User: The target is an archaeal HEPN domain-containing protein, possibly just one domain of it, and the binder is an antibody Fv.

Target sequence: MGSAQLAVENYAKAVIAYFRVPSWSHDPSGELLSLLGSIPADAQREAAELADIAKTLAPEHGRATYGEPERGLLPWEVYTRSDAERALELARAASRLTALILSKLGIDP

Starting design: VH: QVQLQESGPGLVKPSETLSLTCTVSGFSISKELWHWVRQAPGKGLEWLGVIYGEEATGYNTPFTSRLTISVDTSKNQFSLKLSSVTAADTAVYYCARQDGGAFDHWGQGTLVTVSS VL: EIVLTQSPDFQSVTPKEKVTITCRASQSVVKNLHWYQQKPDQSPKLLIKHTSESVSGIPSRFSGSGSGTDFTLTINSLEAEDAATYYCQQTQNLPLTFGQGTKLEIK

Predicted starting complex, target first:
């Protein structure tokens, strides 16, 4: 869970880094959306999809690191195997999207 | 054929939450960029925000603390909630689809009046 | 924020004349500049996308040109139904912004 979030965060920041220094946020989705006009038209949907994955996983950084302390839950008590499998699927999708976007920007992965 | 229709209360009291829904037909909502735009009477167009998928949002700076855009994929709808409204929020509200950069489909617009 | 400034704010025009509306951006939007027409009590309608790309169903008398910061919408032979307010819009960066509008009326 935490590794998948960090991987997706870094994928989104790799795209942002083509244009500017990425912020320190664990949620780069807003910054990526703000750059859609700079993304080639045939990759803008992919960039928006990468932003959606990054936003989806951003709350998991806190839960994967600290659990849900308001409920007295530790990180490993919050997450199921099904949650982990879904996060891994999202991370793999984000990897493919990033490679496509960078290719359209002229950066062969 | 893509069609967009705004719905919601036409009158909202000051300090309350303005809530609108855009119903999309002819297209899946989770695959496009969806926007809210408003127009105060006699004024120009003001972009409010965008959503893609279920979570990715971007809001215009004056609205970041008051605006929430969300999606209900089961109903093929996306929604706007604007909290703490004042008379300055009186406007016609439009939903729109962005395709290839431009907004190619717009709802009819719905007037929301903020008044006691 | 990218500010779009249209000129003129208002123009009273004669049918058959050529009409030019300009839009100036406070920083480059490359070609991510679009034009909309809005008639009273109607939704905006897309006229031109990406500076100069035609839109299906839009009369050929509408054309666009420009790049970077300076853009123009041209109506080559004005018709009575073209009386409307026209807006430019940039989609280069969030927040997305519109020009203040140009109202055309028929003399």
């Amino acid at each position: 869970m935490g590794s998948a979030q960090l991987a997706v965060e870094n994928y989104a920041k790799a795209v942002i880094a083509y244009f500017r220094v990425p912020s320190w946020s664990h949620d780069p989705s807003g910054e990526l959306l703000s750059l859609l006009g700079s993304i080639p038209a045939d990759a803008q949907r992919e960039a928006a999809e990468l932003a959606d994955i990054a936003k989806t996983l951003a709350p998991e950084h806190g839960r994967a690191t600290y659990g849900e302390p308001e409920r007295g839950l530790l990180p490993w008590e919050v997450y199921t195997r099904s949650d982990a499998e879904r996060a891994l699927e999202l991370a793999r999708a984000a990897s493919r999207l990033t490679a496509l976007i960078l290719s359209k920007l002229g950066i062969d992965p | 054929q893509v069609q967009l229709q705004e719905s919601g209360p036409g009158l909202v009291k000051p300090s309350e939450t303005l809530s609108l829904t855009c119903t999309v037909s002819g297209f899946s909502i989770s695959k496009e960029l969806w926007h809210w735009v408003r127009q105060a009477p006699g004024k120009g167009l003001e972009w409010l925000g965008v959503i893609y998928g279920e979570e990715a949002t971007g809001y215009n700076t004056p609205f970041t603390s008051r605006l929430t855009i969300s999606v209900d994929t089961s109903k093929n709808q996306f929604s706007l909630k604007l909290s703490s409204v004042t008379a300055a929020d009186t406007a016609v509200y439009y939903c729109a689809r962005q395709d290839g950069g431009a907004f190619d489909h717009w709802g009819q617009g719905t007037l929301v009046t903020v008044s006691s | 924020e990218i500010v779009l400034t249209q000129s003129p704010d208002f123009q009273s025009v004669t049918p058959k004349e050529k009409v030019t509306i300009t839009c100036r951006a406070s920083q480059s939007v490359v070609k991510n500049l679009h034009w909309y027409q809005q008639k009273p009590d109607q939704s905006p309608k897309l006229l031109i996308k990406h500076t100069s790309e035609s839109v299906s169903g839009i009369p050929s008398r509408f054309s666009g040109s420009g790049s970077g910061t300076d853009f123009t919408l041209t109506i080559n032979s004005l018709e009575a139904e073209d009386a409307a307010t026209y807006y430019c819009q940039q989609t280069q960066n969030l927040p997305l912004t519109f020009g203040q509008g140009t109202k055309l009326e028929i003399k």

Where is the site?

Reply: It is a mostly helical surface spanning Ser29 to Ser38 and Arg45 to Thr56. Nothing here has been made or tested, so all structures and binding outcomes are computed predictions. H: and L: mark the binder's heavy and light chains, and target residues have no prefix. Numbering is sequential along each chain.

User: In CDR-H2, H:Glu55 rests against Lys55 and Thr56, and its backbone hydrogen-bonds to Asp52. Tell me if H:Glu55Tyr compromises binding.

Reply: Yes, predicted binding is severely compromised, and the mutant has no reliable pose. A bulky ring may fit poorly where this loop runs close to the helix. The start remains the running best.

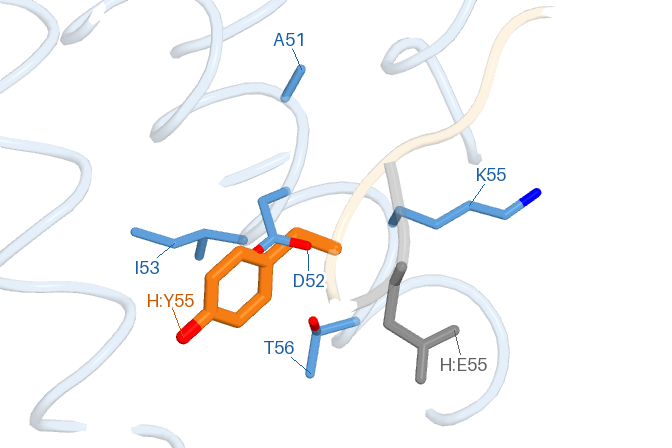
H:Glu55Tyr overlaid on the earlier pose, with the old side chain gray, the new one orange, and target residues including Asp52, Lys55 and Thr56 blue. Only one of the repeated predictions is pictured each time, with dashes for its possible hydrogen bonds; some don't hold up in repeat predictions, and the text doesn't count them.

User: H:Glu32 in CDR-H1 forms a salt bridge with Arg45. Which direction does binding move with H:Glu32Tyr?

Reply: Downward, by prediction, so the glutamate stays. The new contacts are uncertain, but a neutral tyrosine cannot pair charges with Arg45, which probably explains the loss.

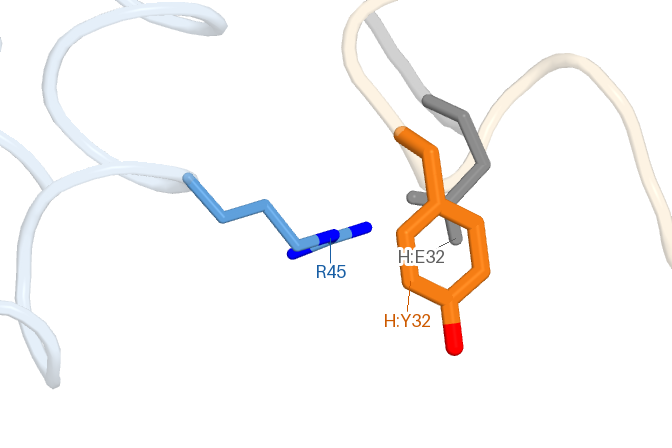
H:Glu32Tyr beside target Arg45.

User: H:Gly58 in CDR-H2 grazes Leu33. L:Leu94 in CDR-L3 lies against Leu33 and Ser34, sharing a backbone hydrogen bond with the latter. Will H:Gly58Tyr plus L:Leu94Tyr let the binder engage more strongly?

Reply: Yes, more strongly in the prediction, making this the running best. H:Tyr58 covers Gly30 and Ser34, while L:Tyr94 keeps the packing but loses the backbone bond. Elsewhere, H:Tyr52 gains a hydrogen bond to Glu49, and H:Ala56 meets Leu33. The heavy-chain ring may fill space that glycine leaves empty, though neither edit can be credited alone.

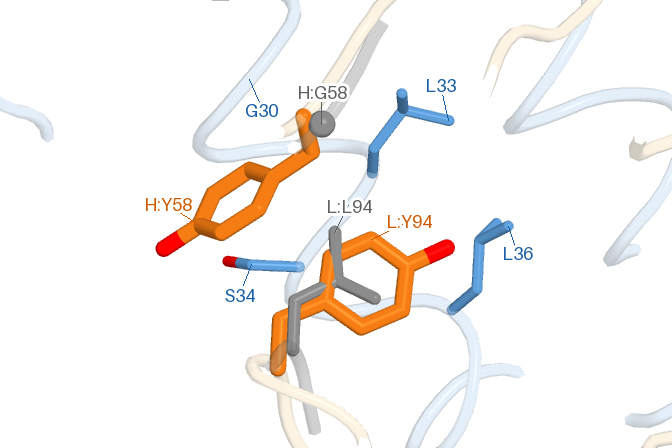
H:Gly58Tyr and L:Leu94Tyr with target Gly30, Leu33, Ser34 and Leu36.

User: With H:Tyr58 now over Gly30 and Ser34, tell me if H:Tyr58Arg compromises binding.

Reply: Yes, computed binding falls sharply, so the tyrosine is kept. No dependable pose emerges. A flexible, charged side chain is probably a poor substitute for a flat ring against these small residues.

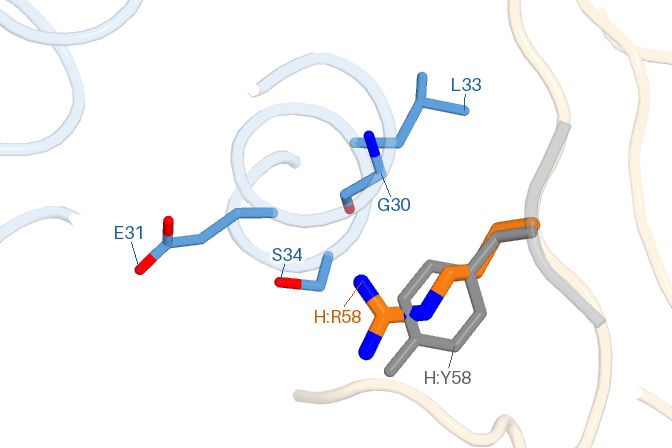
H:Tyr58Arg overlaid on the earlier pose, near target Gly30, Glu31, Leu33 and Ser34.

User: H:Glu32 pairs with Arg45. H:Tyr52 in CDR-H2 lies across Ala48, Glu49 and Asp52, hydrogen-bonding to Glu49. Which way does binding move with H:Glu32Trp and H:Tyr52Asp?

Reply: Steeply downward in the prediction, and neither edit carries forward. The binder cannot be placed with confidence. Losing the salt bridge and putting an acid beside Glu49 and Asp52 could both contribute.

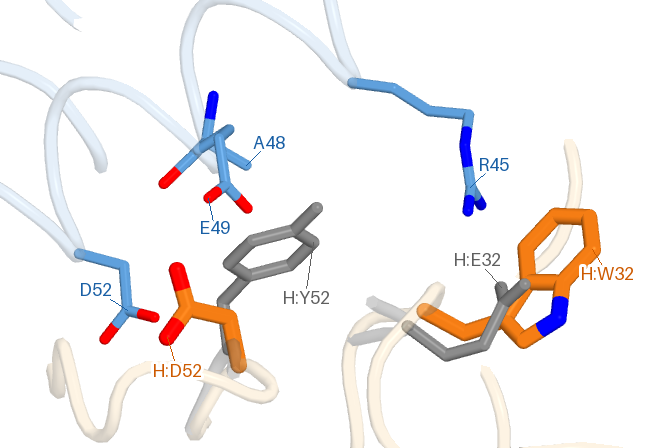
H:Glu32Trp and H:Tyr52Asp overlaid on the earlier pose, with target Arg45, Ala48, Glu49 and Asp52.

User: Take H:Tyr52 on that same patch, and L:Tyr94 against Leu33 and Ser34. Will H:Tyr52Lys with L:Tyr94Glu give stronger engagement?

Reply: No, it is predicted to be far weaker, and the running best stands. There is no trustworthy pose. Lysine might seem suited to an acidic patch, but both edits remove aromatic packing, and the glutamate would put a charge near hydrophobic Leu33.

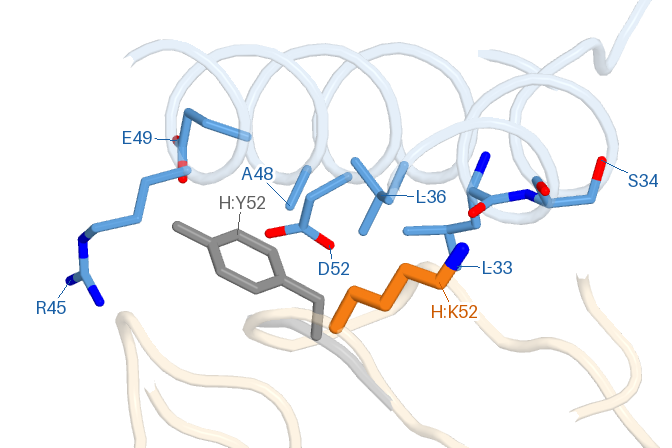
H:Tyr52Lys overlaid on the earlier pose, with target residues including Ala48, Glu49 and Asp52.

User: H:Glu55 still touches Lys55 and bonds to Asp52 through its backbone. Tell me if H:Glu55Asp compromises binding.

Reply: No, predicted binding is intact, though no better, so the glutamate stays. Aspartate keeps both contacts while bringing its negative charge close to Asp52. The position seems to accept either acid much more readily than tyrosine.

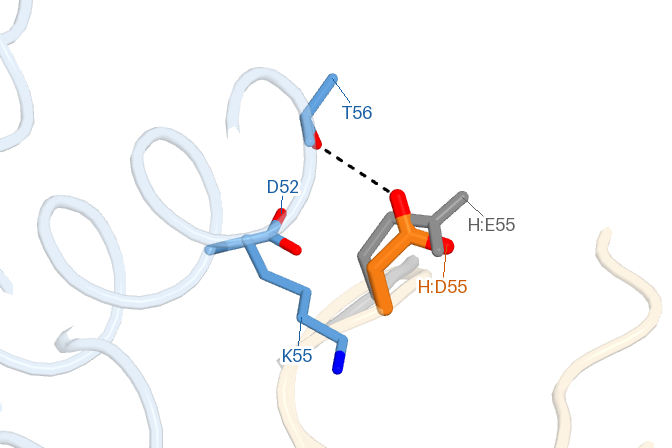
H:Glu55Asp with target Asp52, Lys55 and Thr56.

User: L:Thr91 in CDR-L3 only brushes Gly37. Which direction does binding move with L:Thr91Ser?

Reply: Nowhere; the prediction stays about flat, and the running best is unchanged. Serine brushes Gly37 just as lightly, suggesting that threonine's methyl group contributes little.

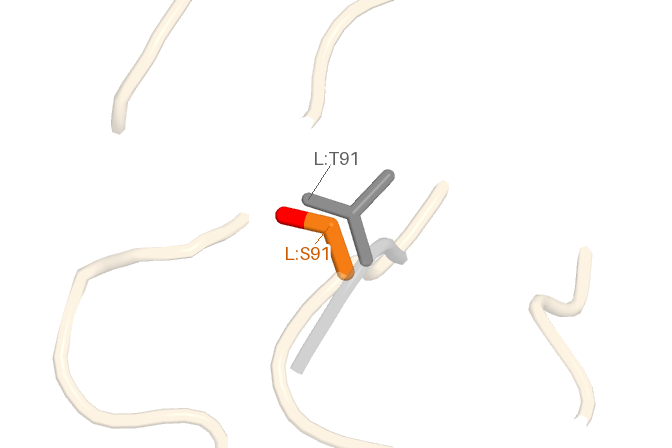
L:Thr91Ser, with no target residue near enough to be drawn.

User: L:Asn93 makes glancing contact with Ser34 and Ser38. Will L:Asn93Asp let the binder engage more strongly?

Reply: Yes, modelled binding is stronger, and this mutant becomes the running best. The aspartate adds a negative charge with little change in shape, but it only skims Ser34. Its contacts here do not explain the gain.

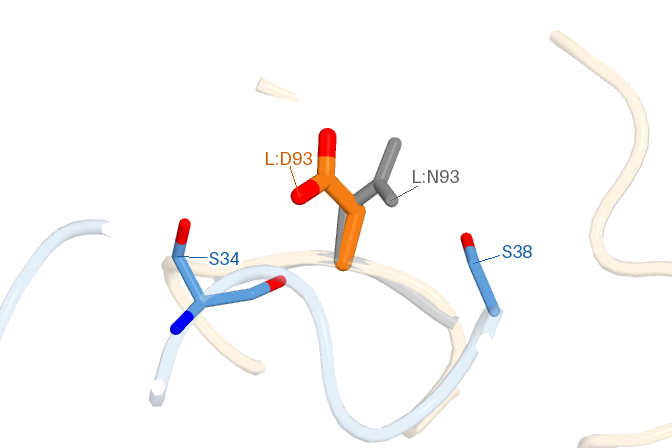
L:Asn93Asp with target Ser34 and Ser38.

User: L:Gln92 hydrogen-bonds to Ser38, and L:Tyr94 sits against Leu33 and Ser34. Tell me if L:Gln92Arg with L:Tyr94Gly compromises binding.

Reply: It doesn't; it strengthens predicted binding, and both edits join the running best. L:Arg92 lies against Ser38 and hydrogen-bonds to it through both backbone and side chain. L:Gly94 restores the backbone bond with Ser34. L:Asp93 now forms a salt bridge with Arg20 in a target loop, and H:Tyr58 reaches Leu33, while H:Glu55 loses packing against Thr56. Removing a ring may let CDR-L3 settle closer, but the two edits' effects cannot be separated.

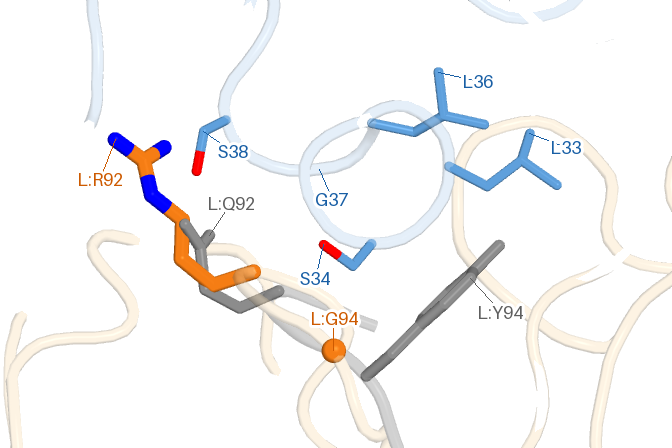
L:Gln92Arg and L:Tyr94Gly with target residues including Leu33, Ser34 and Ser38.

User: H:Leu33 in CDR-H1 contacts the target's Leu36, and L:Asn32 in CDR-L1 hydrogen-bonds to the Gly37 backbone. Where does binding go with H:Leu33Tyr and L:Asn32Tyr?

Reply: Far downward, as computed, so both are dropped. The mutant finds no convincing pose. Either ring could crowd a close contact, and the asparagine's hydrogen bond may be lost too.

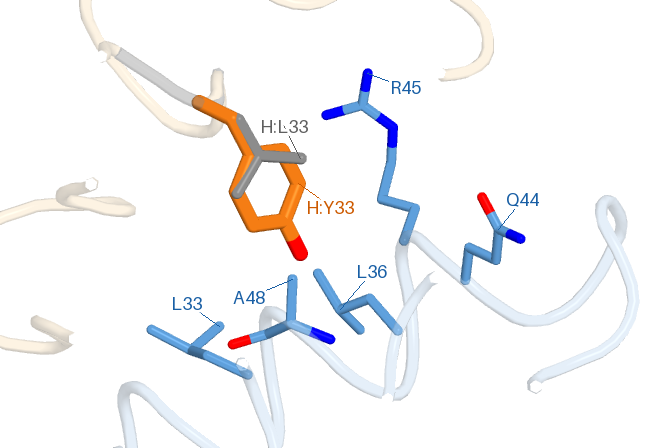
H:Leu33Tyr overlaid on the earlier pose, with target residues including Leu36, Arg45 and Ala48.

User: H:Tyr52 covers Ala48, Glu49 and Asp52, while L:Arg92 holds Ser38. Will H:Tyr52Glu plus L:Arg92Tyr make the binder engage more strongly?

Reply: No, much less strongly in the prediction, and neither is kept. The pose is unresolved. Glutamate could be repelled by the target's acids, and tyrosine could disturb the bonds around Ser38.

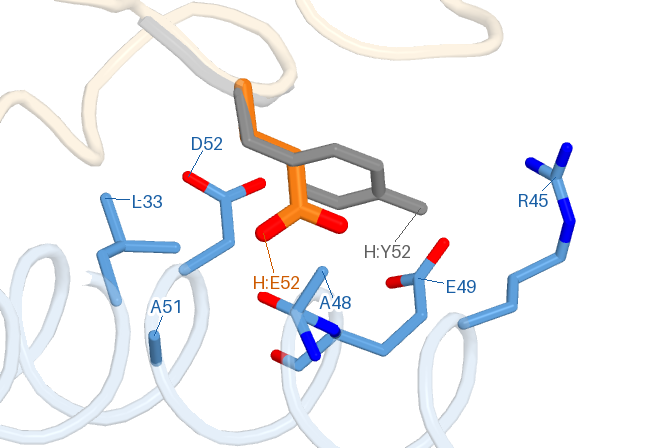
H:Tyr52Glu overlaid on the earlier pose, with target residues including Ala48, Glu49 and Asp52.

User: H:Val50 in CDR-H2 just reaches Leu33, and L:Gly94 bonds backbone to backbone with Ser34. Tell me if H:Val50Ile with L:Gly94Asn compromises binding.

Reply: Yes, expected binding suffers greatly, so the running best holds. No reliable contacts can be assigned. Both edits add bulk near Leu33 and Ser34, but earlier designs accommodate leucine and tyrosine at L:94, so crowding is only a tentative explanation.

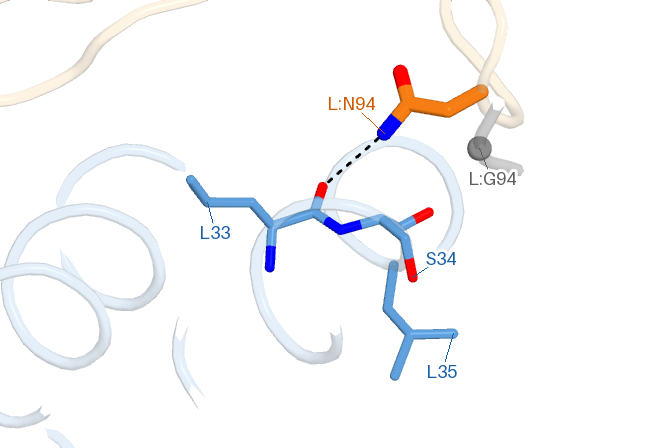
L:Gly94Asn with target Leu33, Ser34 and Leu35.

User: L:Asp93 pairs with Arg20, and H:Tyr52 still spans Ala48, Glu49 and Asp52. Which direction does binding move with H:Tyr52Lys and L:Asp93Arg?

Reply: Sharply downward, by prediction, and both edits are set aside. The binder's placement is uncertain. Arginine would face a like charge at Arg20, while lysine again gives up the ring's packing. Either could be responsible.

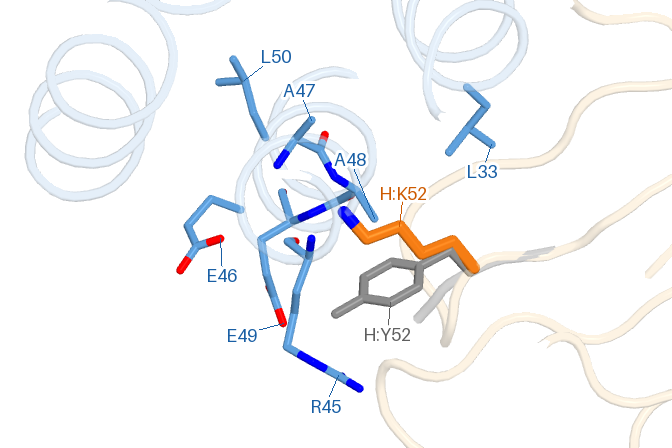
H:Tyr52Lys overlaid on the earlier pose, with target residues including Arg45, Ala48 and Glu49.

User: H:Glu32 bridges to Arg45, and H:Thr57 in CDR-H2 lightly touches Gly30, Leu33 and Lys55. Will H:Glu32Trp with H:Thr57Met strengthen engagement?

Reply: No, modelled engagement is far weaker, leaving the running best as it is. Tryptophan finds no stable contact, methionine only grazes Gly30 and Leu33, and L:Arg92 loses its bond to the Ser38 backbone. The missing salt bridge is a plausible cause, consistent with H:Glu32Tyr, although methionine may contribute.

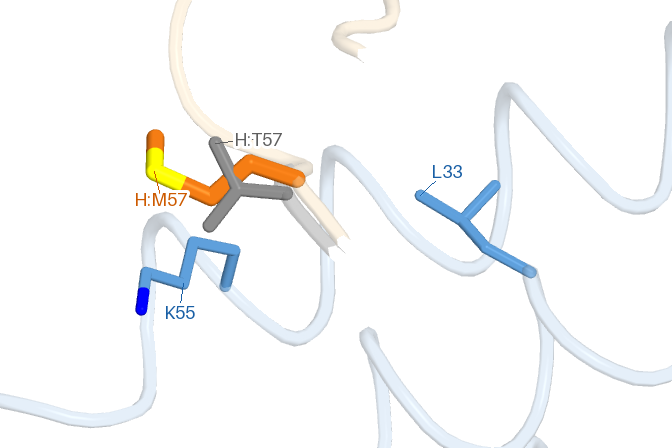
H:Thr57Met with target Leu33 and Lys55.

User: Tell me if H:Tyr52Gly, which removes the side chain from Ala48, Glu49 and Asp52, compromises binding.

Reply: Yes, predicted binding is compromised, so tyrosine stays. Glycine makes only faint contact with Leu33, Ala48 and Asp52. The H:Lys31 backbone loses its hydrogen bond to Arg45, and L:Arg92 loses its bond to the Ser38 backbone. H:Asp99 gains a salt bridge with Arg45, but the like-charged H:Arg97 also comes close to that arginine. The ring probably helps seat the wider interface.

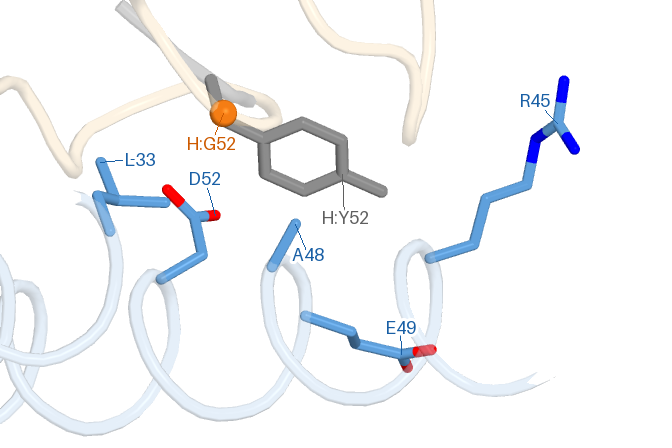
H:Tyr52Gly with target Leu33, Arg45, Ala48, Glu49 and Asp52.

User: In the running best, H:Lys31 in CDR-H1 rests on Glu49, forms salt bridges with Glu49 and Asp52, and bonds to Arg45 through its backbone. H:Tyr52 has its usual packing and its hydrogen bond to Glu49. Which way does binding move with H:Lys31Arg and H:Tyr52Phe?

Reply: Nowhere; computed binding stays about level, and the edits are not adopted. Arginine keeps the salt bridges and backbone bond but not the packing on Glu49. Phenylalanine covers Ala48, Glu49 and Asp52 without the hydrogen bond. This suggests that the ring matters more than its hydroxyl, though the two edits could offset each other.

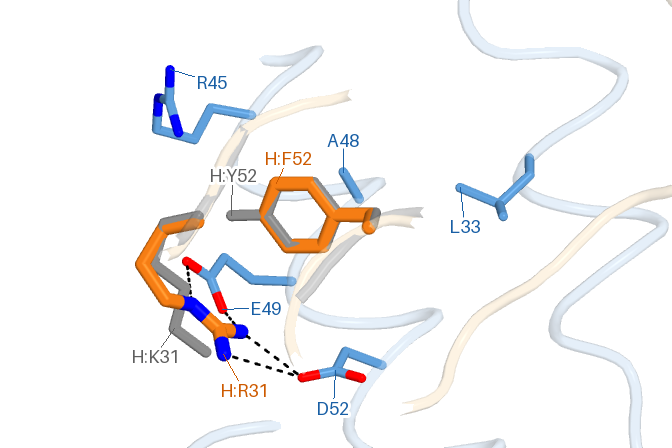
H:Lys31Arg and H:Tyr52Phe with target residues including Arg45, Ala48, Glu49 and Asp52.

User: Which design ranks best overall?

Reply: The one carrying H:Gly58Tyr, L:Gln92Arg, L:Asn93Asp and L:Leu94Gly relative to the start. Its predicted binding is far better than the start's, and its modelled interface is moderately confident.

Its sequence is: VH: QVQLQESGPGLVKPSETLSLTCTVSGFSISKELWHWVRQAPGKGLEWLGVIYGEEATYYNTPFTSRLTISVDTSKNQFSLKLSSVTAADTAVYYCARQDGGAFDHWGQGTLVTVSS VL: EIVLTQSPDFQSVTPKEKVTITCRASQSVVKNLHWYQQKPDQSPKLLIKHTSESVSGIPSRFSGSGSGTDFTLTINSLEAEDAATYYCQQTRDGPLTFGQGTKLEIK

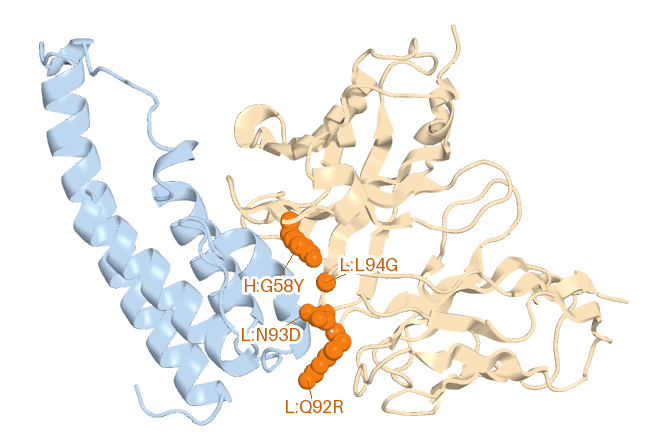
The whole final complex, with the target pale blue, the binder pale orange, and side chains that differ from the start as orange spheres.

User: What does this target want from a binder?

Reply: Along Arg45 to Thr56, the predictions favor an aromatic ring at H:52 and an acid at H:32 facing Arg45. Lysine or arginine at H:31 complements Glu49 and Asp52. The backbone from H:Glu54 to H:Ala56 also bonds to Asp52, with either acid accepted at H:55.

Along Gly30 to Ser38, they favor tyrosine at H:58 and the combination of L:Arg92 on Ser38, L:Asp93 opposite Arg20, and L:Gly94 against the Ser34 backbone. H:Leu33 adds hydrophobic contact with Leu36, and L:Asn32 a hydrogen bond to Gly37.

They disfavor tyrosine at H:32 or H:55, arginine at H:58, and glycine at H:52. On the less direct evidence of paired edits, they also disfavor either charge at H:52, a positive charge at L:93, glutamate or asparagine at L:94, and large rings at H:33, L:32 or L:92.